# Substitutions in a nanobody against the RelE toxin

The surface this nanobody covers is an exposed strand near the target's N-terminus, together with the neighbouring helices. It offers backbone groups for hydrogen bonding and a hydrophobic patch with charged residues around its rim. The target is the addiction module toxin RelE from the Parcubacteria group.

Target sequence: MSIKNFEIRFFDEALDFIYQLSEADKAKILAHIKTMETDFDTVYTKLLKSPIRELVVKKYRLLFFIKKNTIYFVRGFIKKSQKTPIQEIHKAEDIYKMMQ

Starting nanobody: QVQLVESGGGLVQAGGSLRLACIASGRTFSIRDTAWFRQAPGKEREFVAAIQFLLDSTYYGESVKGRFTISRDNAKNTVYLQMNRLKPEDTAVYFCAASRSYSAPIRDPDSYGFWGQGTQVTVSS

In silico complex, binder last:
Amino acid sequence: MSIKNFEIRFFDEALDFIYQLSEADKAKILAHIKTMETDFDTVYTKLLKSPIRELVVKKYRLLFFIKKNTIYFVRGFIKKSQKTPIQEIHKAEDIYKMMQ
Amino acid sequence: QVQLVESGGGLVQAGGSLRLACIASGRTFSIRDTAWFRQAPGKEREFVAAIQFLLDSTYYGESVKGRFTISRDNAKNTVYLQMNRLKPEDTAVYFCAASRSYSAPIRDPDSYGFWGQGTQVTVSS
């Protein structure tokens, strides 16, 4: 079985979200994302609505999808309730469709 | 605006080493994903290596993996390509490139919007 390695890419809004965080929280999020490159299954993520997935770190949520061998982070937000806002899922879906 | 200048090319015997530098200059700018591509006469441009801005993850073309190392010095706005155990097949013009976005595929030359003029590397047998 070959070892899986993912390429990581960021859309601007996800990157902007990460950069507005404290240095400590930014470092924690980036460490999780770095781990996803080689050990994806060890990082807590959730499937929200195919193909949109969510990385969960503290109060932060980062929406992503996988195409081929690349993880694309598209949205980031602070959790306000137990459910991911439908508007965030729709924005991520729109980005996914634009890449077809 | 991003301007890239390569240096460190030259003539070297097979088995030798060279270190290329890609220096970003011009107005103040953010560090971008940076890649090296190479092109030998009569051949298509080939991906060599890249370093991702945010994660510092590194990527290598299959023909150079294990021999070349890409690294970054943010204080100098410089990306280096250390080339060890050089072979005549490594002879090419080496180009430094910087991404126009963080979402485009890192190995695809079309992902890069800023290019240096290139530096010649010649490996003699």
């Amino acid at each position: 079985m070959s070892i899986k390695n993912f390429e990581i890419r960021f859309f601007d809004e996800a990157l902007d979200f990460i950069y507005q965080l404290s240095e400590a929280d930014k470092a924690k999020i980036l460490a999780h994302i770095k781990t996803m490159e080689t050990d994806f299954d060890t990082v807590y993520t959730k499937l929200l609505k195919s193909p949109i997935r969510e990385l969960v770190v503290k109060k932060y949520r980062l929406l992503f999808f996988i195409k081929k061998n690349t993880i694309y982070f598209v949205r980031g937000f602070i959790k306000k309730s137990q459910k991911t806002p439908i508007q965030e899922i729709h924005k991520a879906e729109d980005i996914y469709k634009m890449m077809q | 605006q991003v301007q890239l200048v390569e240096s460190g090319g030259g003539l070297v015997q097979a088995g030798g080493s060279l270190r290329l530098a890609c220096i970003a200059s011009g107005r103040t700018f953010s560090i971008r994903d940076t890649a090296w591509f190479r092109q030998a006469p009569g051949k298509e441009r080939e991906f060599v290596a890249a370093i991702q801005f945010l994660l510092d993850s590194t990527y290598y073309g299959e023909s150079v993996k294990g021999r070349f190392t890409i690294s970054r010095d943010n204080a100098k706005n410089t990306v280096y390509l250390q080339m060890n155990r050089l072979k005549p097949e490594d002879t090419a013009v080496y180009f430094c490139a910087a991404s126009r976005s963080y979402s485009a595929p890192i190995r695809d030359p079309d992902s890069y919007g800023f290019w240096g003029q290139g530096t010649q590397v010649t490996v003699s047998s």

Numbering runs sequentially along each chain rather than following an antibody scheme. All structures and outcomes here are model predictions, untested by experiment. Each step modifies the running best and is compared with it.

## 1. Leu55→Pro + Ala104→Leu

Leu55 in CDR2 packs against target Ile8, Phe10, Leu30 and Ile33, and makes a backbone hydrogen bond to target Lys34. Ala104 in CDR3 makes one to target Arg9.

With this pair, predicted binding gets much worse, and no reliable pose emerges. Proline probably fills the patch poorly and constrains the loop, although Leu104 may share the blame.

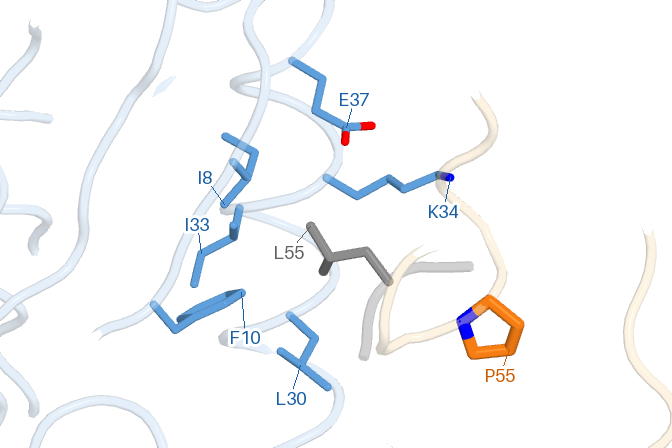
Leu55→Pro is overlaid on the earlier pose near target Ile8, Phe10 and Leu30, with the old side chain gray, the new one orange and target residues blue. The close-ups each come from a single predicted structure, whose polar contacts are dashed; the description keeps to bonds found in a majority of the models.

## 2. Ala104→Phe + Pro105→Asn

Ala104 has its backbone bond to target Arg9, while Pro105 only grazes target Glu7.

Assuming the binder acquires both, the complex is expected to be less stable. Its pose is uncertain, so contacts cannot say why, but losing proline might loosen CDR3.

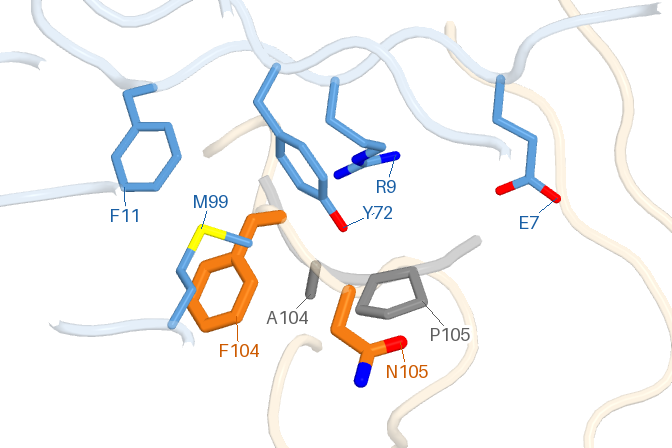
Ala104→Phe + Pro105→Asn is shown near target Glu7, Arg9 and Phe11.

## 3. Leu54→Phe + Tyr102→Ala

Leu54 in CDR2 sits against target Phe10, Leu15, Tyr19 and Leu30. Tyr102 in CDR3 covers target Phe10 and Leu15 and makes backbone hydrogen bonds to Arg9 and Phe10.

The predicted effect on binding is about neutral. Phe54 additionally reaches target Ile18, while Ala102 loses the hydrogen bonds and Leu15, which binder Arg32 now touches. Gains and losses may cancel, and the starting design stays.

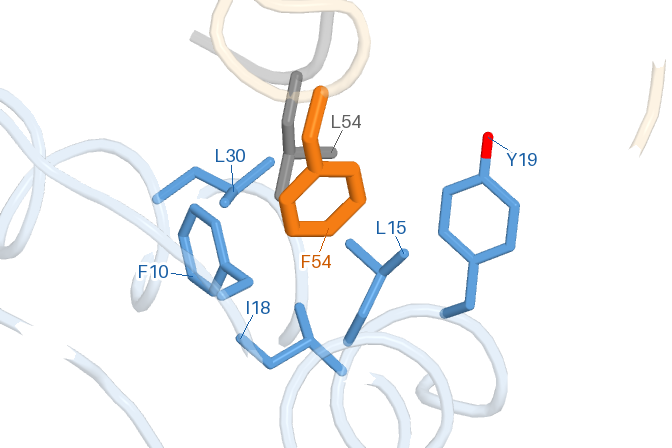
Leu54→Phe is shown among target Phe10, Leu15, Ile18, Tyr19 and Leu30.

## 4. Ser103→Leu + Asp110→Ser

Both lie in CDR3. Ser103 touches target Phe11 and pairs backbone to backbone with Phe10, whereas Asp110 has no lasting contact.

When it comes to this pair, predicted binding gets much better, making it the running best. Leu103 packs against target Phe10, Phe11 and Tyr72, and binder Arg32 gains a salt bridge to target Asp12. That apparently outweighs losing the backbone pairing and the contacts of binder Gln52 and Phe53. Burying leucine among aromatic rings is a plausible reason, though Ser110 could help indirectly.

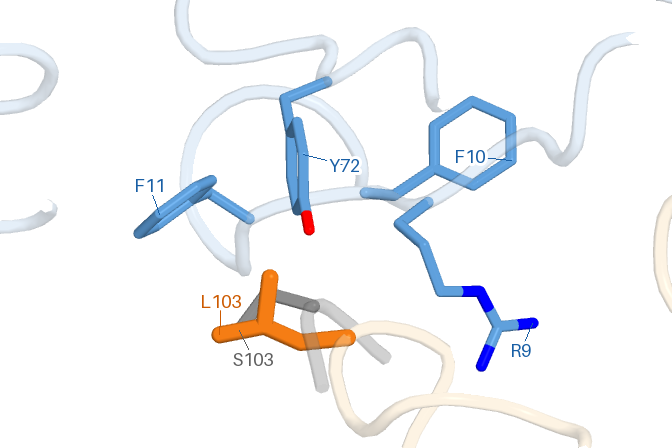
Ser103→Leu is shown beside target Phe10, Phe11 and Tyr72.

## 5. Gln52→Met

Gln52 in CDR2 now only brushes target Ile8, Arg9 and Phe10.

With methionine here, the modelled complex is far less stable and has no dependable pose. Such light contacts do not explain so large a drop.

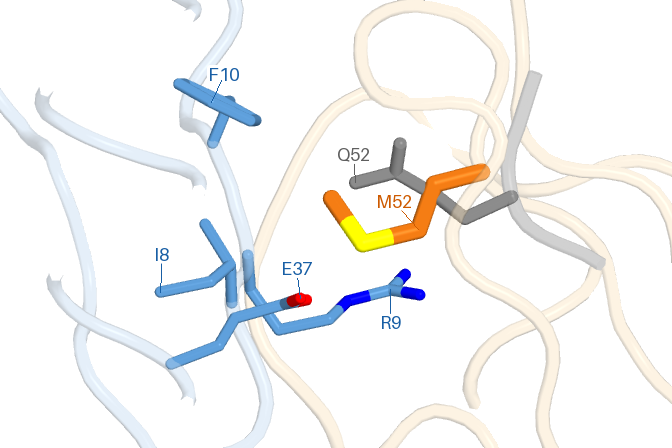
Gln52→Met is shown near target Ile8, Arg9 and Phe10.

## 6. Leu54→Ile

In the running best, Leu54 rests on target Phe10 and Leu30.

The computed effect on binding is negative. Ile54 keeps both contacts and adds target Tyr19, and binder Gln52 regains a hydrogen bond to the target's Ile8 backbone, but the Arg32 salt bridge disappears. Branching close to the backbone may shift the loop unfavorably.

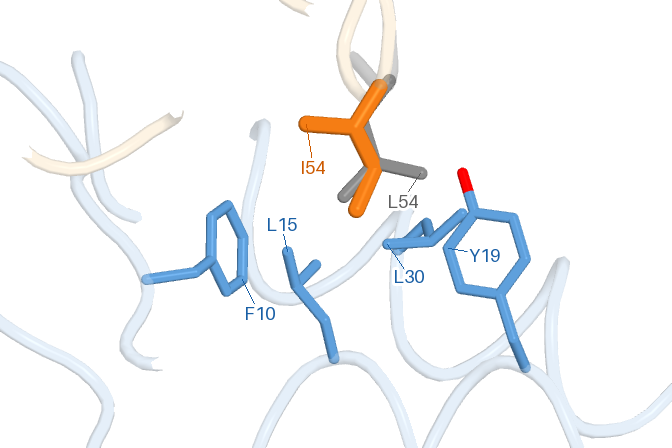
Leu54→Ile is shown among target Phe10, Leu15, Tyr19 and Leu30.

## 7. Thr34→Val

Thr34 in CDR1 makes no persistent contact with the target.

Predicted binding gets better, and valine is carried forward. Val34 does not touch the target either, yet binder Gln52 bonds to the target's Ile8 backbone and binder Arg107 forms a salt bridge with target Glu7. Replacing a hydroxyl with a methyl may improve the packing that supports the loops.

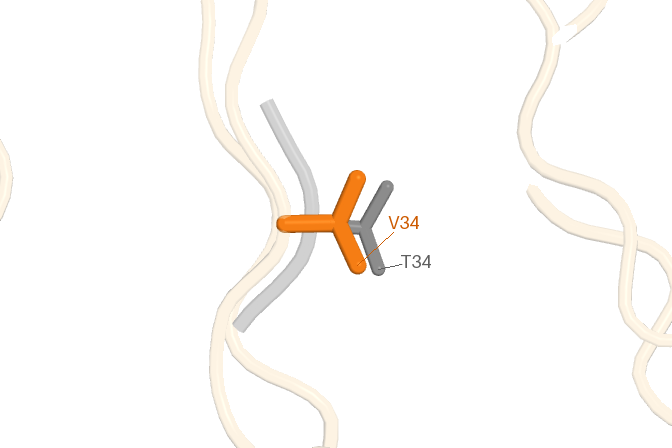
Thr34→Val is shown with no target residue close enough to draw.

## 8. Leu54→Tyr + Ser57→Asn

Leu54 now touches target Phe10, Tyr19 and Leu30. Ser57, also in CDR2, hydrogen-bonds to target Glu37.

Assuming both go in, the complex is predicted to be much less stable, with no trustworthy pose. Phenylalanine fitted at 54 in step 3, so the extra hydroxyl or the loss of the serine bond is a likelier cause than ring size alone.

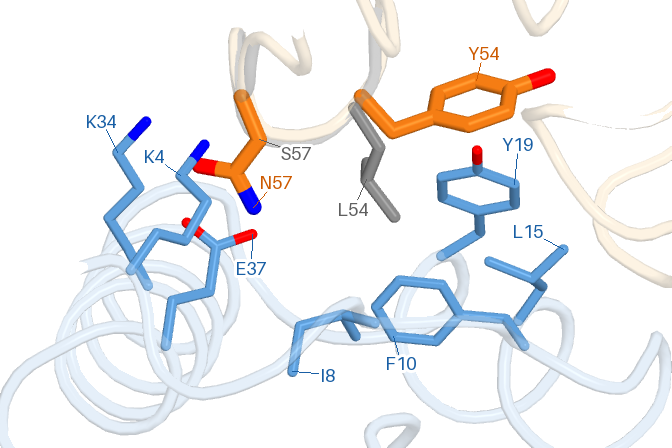
Leu54→Tyr + Ser57→Asn is overlaid on the earlier pose near target Phe10, Tyr19 and Glu37.

## 9. Tyr59→Asn + Leu103→Gln

Tyr59 in CDR2 lies against target Glu7 and hydrogen-bonds to Glu37. Leu103 occupies the target's Phe10, Phe11 and Tyr72 cluster.

The predicted effect is strongly negative. Asn59 hardly reaches Glu7, and Gln103 keeps only Phe11. These polar amides seem to give up packing at two sites at once.

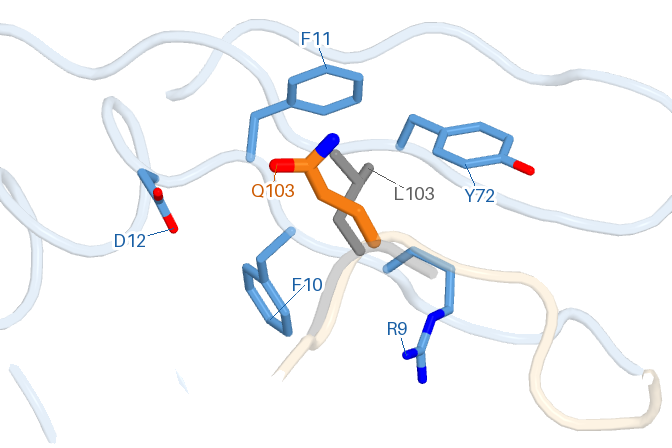
Leu103→Gln is shown beside target Phe10, Phe11 and Tyr72.

## 10. Asp33→Ser + Leu103→Ser

Asp33 in CDR1 forms a salt bridge with target Arg9, and Leu103 covers the target's aromatic cluster.

With two serines, computed binding gets much worse and the pose becomes uncertain. Serine can supply neither the charge nor the hydrophobic bulk, and either loss could matter.

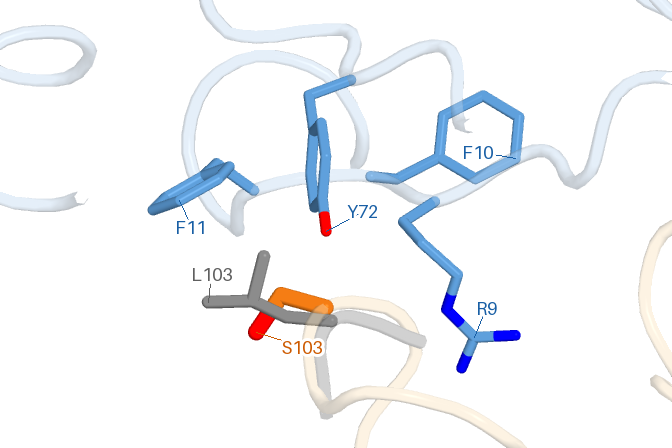
Leu103→Ser is shown near target Arg9, Phe10, Phe11 and Tyr72.

## 11. Ser101→Lys + Tyr102→Asp

Both CDR3 residues make backbone hydrogen bonds to target Arg9. Tyr102 also pairs with the target's Phe10 backbone and covers Phe10 and Leu15.

Given these substitutions, the complex is expected to be far less stable. Asp102 gains a salt bridge to Arg9 but loses Leu15 and the backbone pairing, while Lys101 only skims Arg9. The binder also loses its Arg32 salt bridge and Leu103's contact with target Phe10. One new ion pair apparently cannot make up for that.

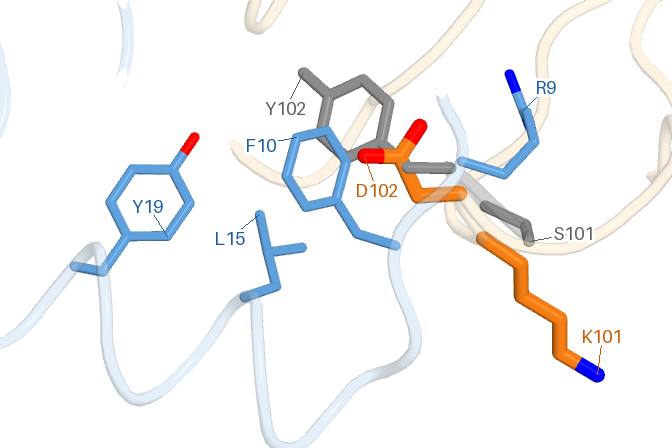
Ser101→Lys + Tyr102→Asp is shown near target Arg9, Phe10 and Leu15.

## 12. Tyr59→Gly

Tyr59 contacts target Glu7 with its ring and hydrogen-bonds to Glu37.

The modelled effect on binding is negative. Gly59 holds neither residue, and binder Ile106 engages Glu7 as the Arg107 salt bridge goes. Since this substitution comes alone, it suggests that the side chain at 59 is useful.

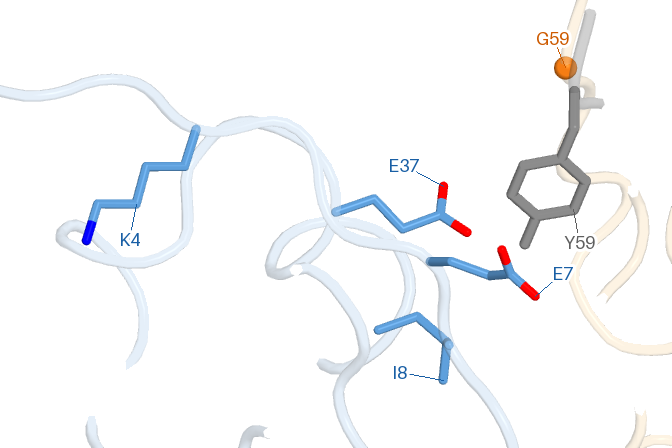
Tyr59→Gly is shown near target Glu7, Ile8 and Glu37.

## 13. Leu103→Lys + Arg107→Ile

Leu103 packs into the target's aromatic cluster, and Arg107 in CDR3 pairs with target Glu7.

Here, predicted binding gets worse. Lys103 retains only target Phe11 and Ile107 makes no stable contact, although binder Ile106 picks up Glu7. Lysine probably suits the rings less well than leucine, but the lost salt bridge may also count.

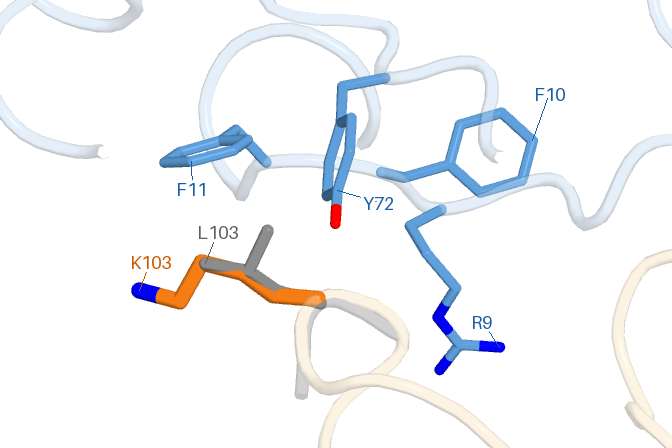
Leu103→Lys is shown beside target Phe10, Phe11 and Tyr72.

## 14. Gln52→Met + Leu103→Ser

Gln52 hydrogen-bonds to the target's Ile8 backbone, and Leu103 touches target Phe10, Phe11 and Tyr72.

Assuming the binder acquires both, the predicted complex is about as stable as before, so the running best stays. Met52 packs against target Ile8 and Phe10, Ser103 restores its backbone pairing with Phe10, and binder Tyr59 bonds to the Ile8 backbone.

Methionine fares differently than in step 5, perhaps because of Val34 or Ser103. The tolerance of Ser103 also casts suspicion on losing Asp33 in step 10.

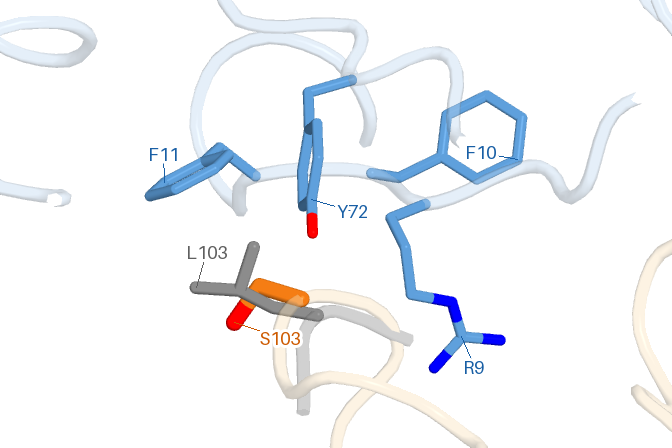
Leu103→Ser is shown next to target Arg9, Phe10, Phe11 and Tyr72.

## 15. Leu55→Tyr

Leu55 nestles among target Ile8, Phe10, Leu30 and Ile33, with a backbone bond to Lys34.

The predicted effect is strongly negative, and no convincing pose is found. Tyrosine is probably too large or too polar for this spot. Together with step 1, this suggests a close fit for leucine.

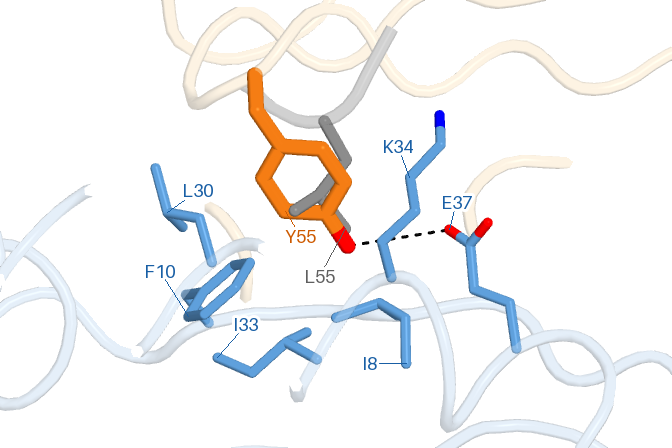
Leu55→Tyr is shown among target Ile8, Phe10, Leu30 and Ile33.

## 16. Thr58→Glu + Ala104→Arg

Thr58 in CDR2 has no regular target contact, and Ala104 makes a backbone bond to target Arg9.

Predicted binding stays roughly where it was, and neither substitution is kept. Glu58 adds a backbone hydrogen bond to target Lys4, and Arg104 preserves the bond to Arg9. Position 104 seems to work through its backbone, so bulk there need not explain steps 1 and 2.

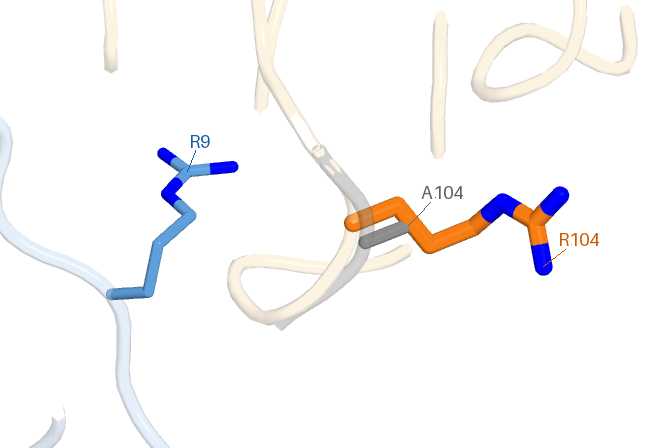
Ala104→Arg is shown beside target Arg9.

## 17. Gln52→Met + Tyr59→His

Gln52 bonds to the target's Ile8 backbone, while Tyr59 contacts target Glu7 and Glu37.

With both in place, the complex is predicted to be more stable, and this becomes the running best. Met52 packs against target Phe10, and His59 keeps Glu7 but drops Glu37. Binder Ile106 engages Glu7 in place of Arg107, and binder Leu55 loses Phe10. Methionine may suit the hydrophobic surface while histidine preserves ring packing, but neither can be credited alone.

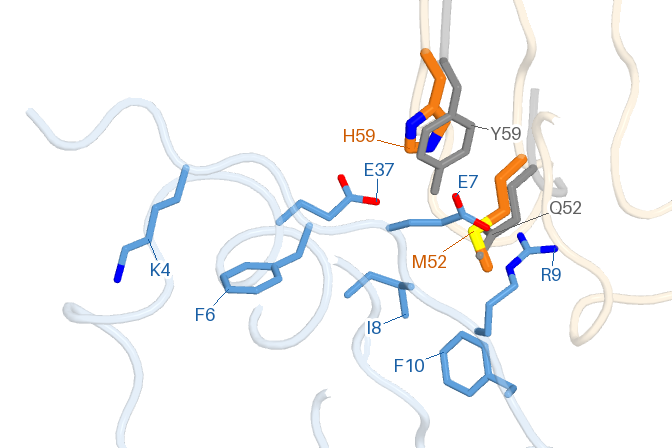
Gln52→Met + Tyr59→His is shown near target Glu7, Ile8, Phe10 and Glu37.

## What this target wants from a binder

The overall best carries Thr34→Val + Gln52→Met + Tyr59→His + Ser103→Leu + Asp110→Ser. It is predicted to bind far better than the start, with a confidently modelled interface.

Final sequence: QVQLVESGGGLVQAGGSLRLACIASGRTFSIRDVAWFRQAPGKEREFVAAIMFLLDSTHYGESVKGRFTISRDNAKNTVYLQMNRLKPEDTAVYFCAASRSYLAPIRDPSSYGFWGQGTQVTVSS

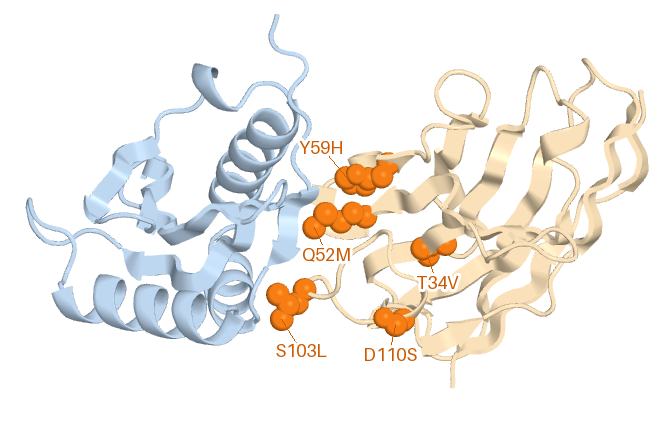
The final complex has the target in pale blue, the binder in pale orange and the changed side chains as orange spheres.

The predictions favor hydrophobic cover around target Phe10, supplied by binder Met52, Leu54, Tyr102 and Leu103. Leu103 also reaches target Phe11 and Tyr72, while binder Leu55 fits against target Ile8, Leu30 and Ile33. Methionine at 52 depends on its context.

Around that core, they favor backbone hydrogen bonds from binder positions 102, 104 and 106 to the target strand. They also favor keeping binder Asp33 opposite target Arg9, Ser57 opposite target Glu37, and a ring at 59 against target Glu7. Valine at 34 appears to help from behind the interface.

On the binder, the predictions argue against tyrosine at 55, isoleucine at 54 and glycine at 59. Proline at 55, tyrosine at 54, aspartate at 102 and long polar residues at 103 also look risky, though each was tried only alongside another substitution.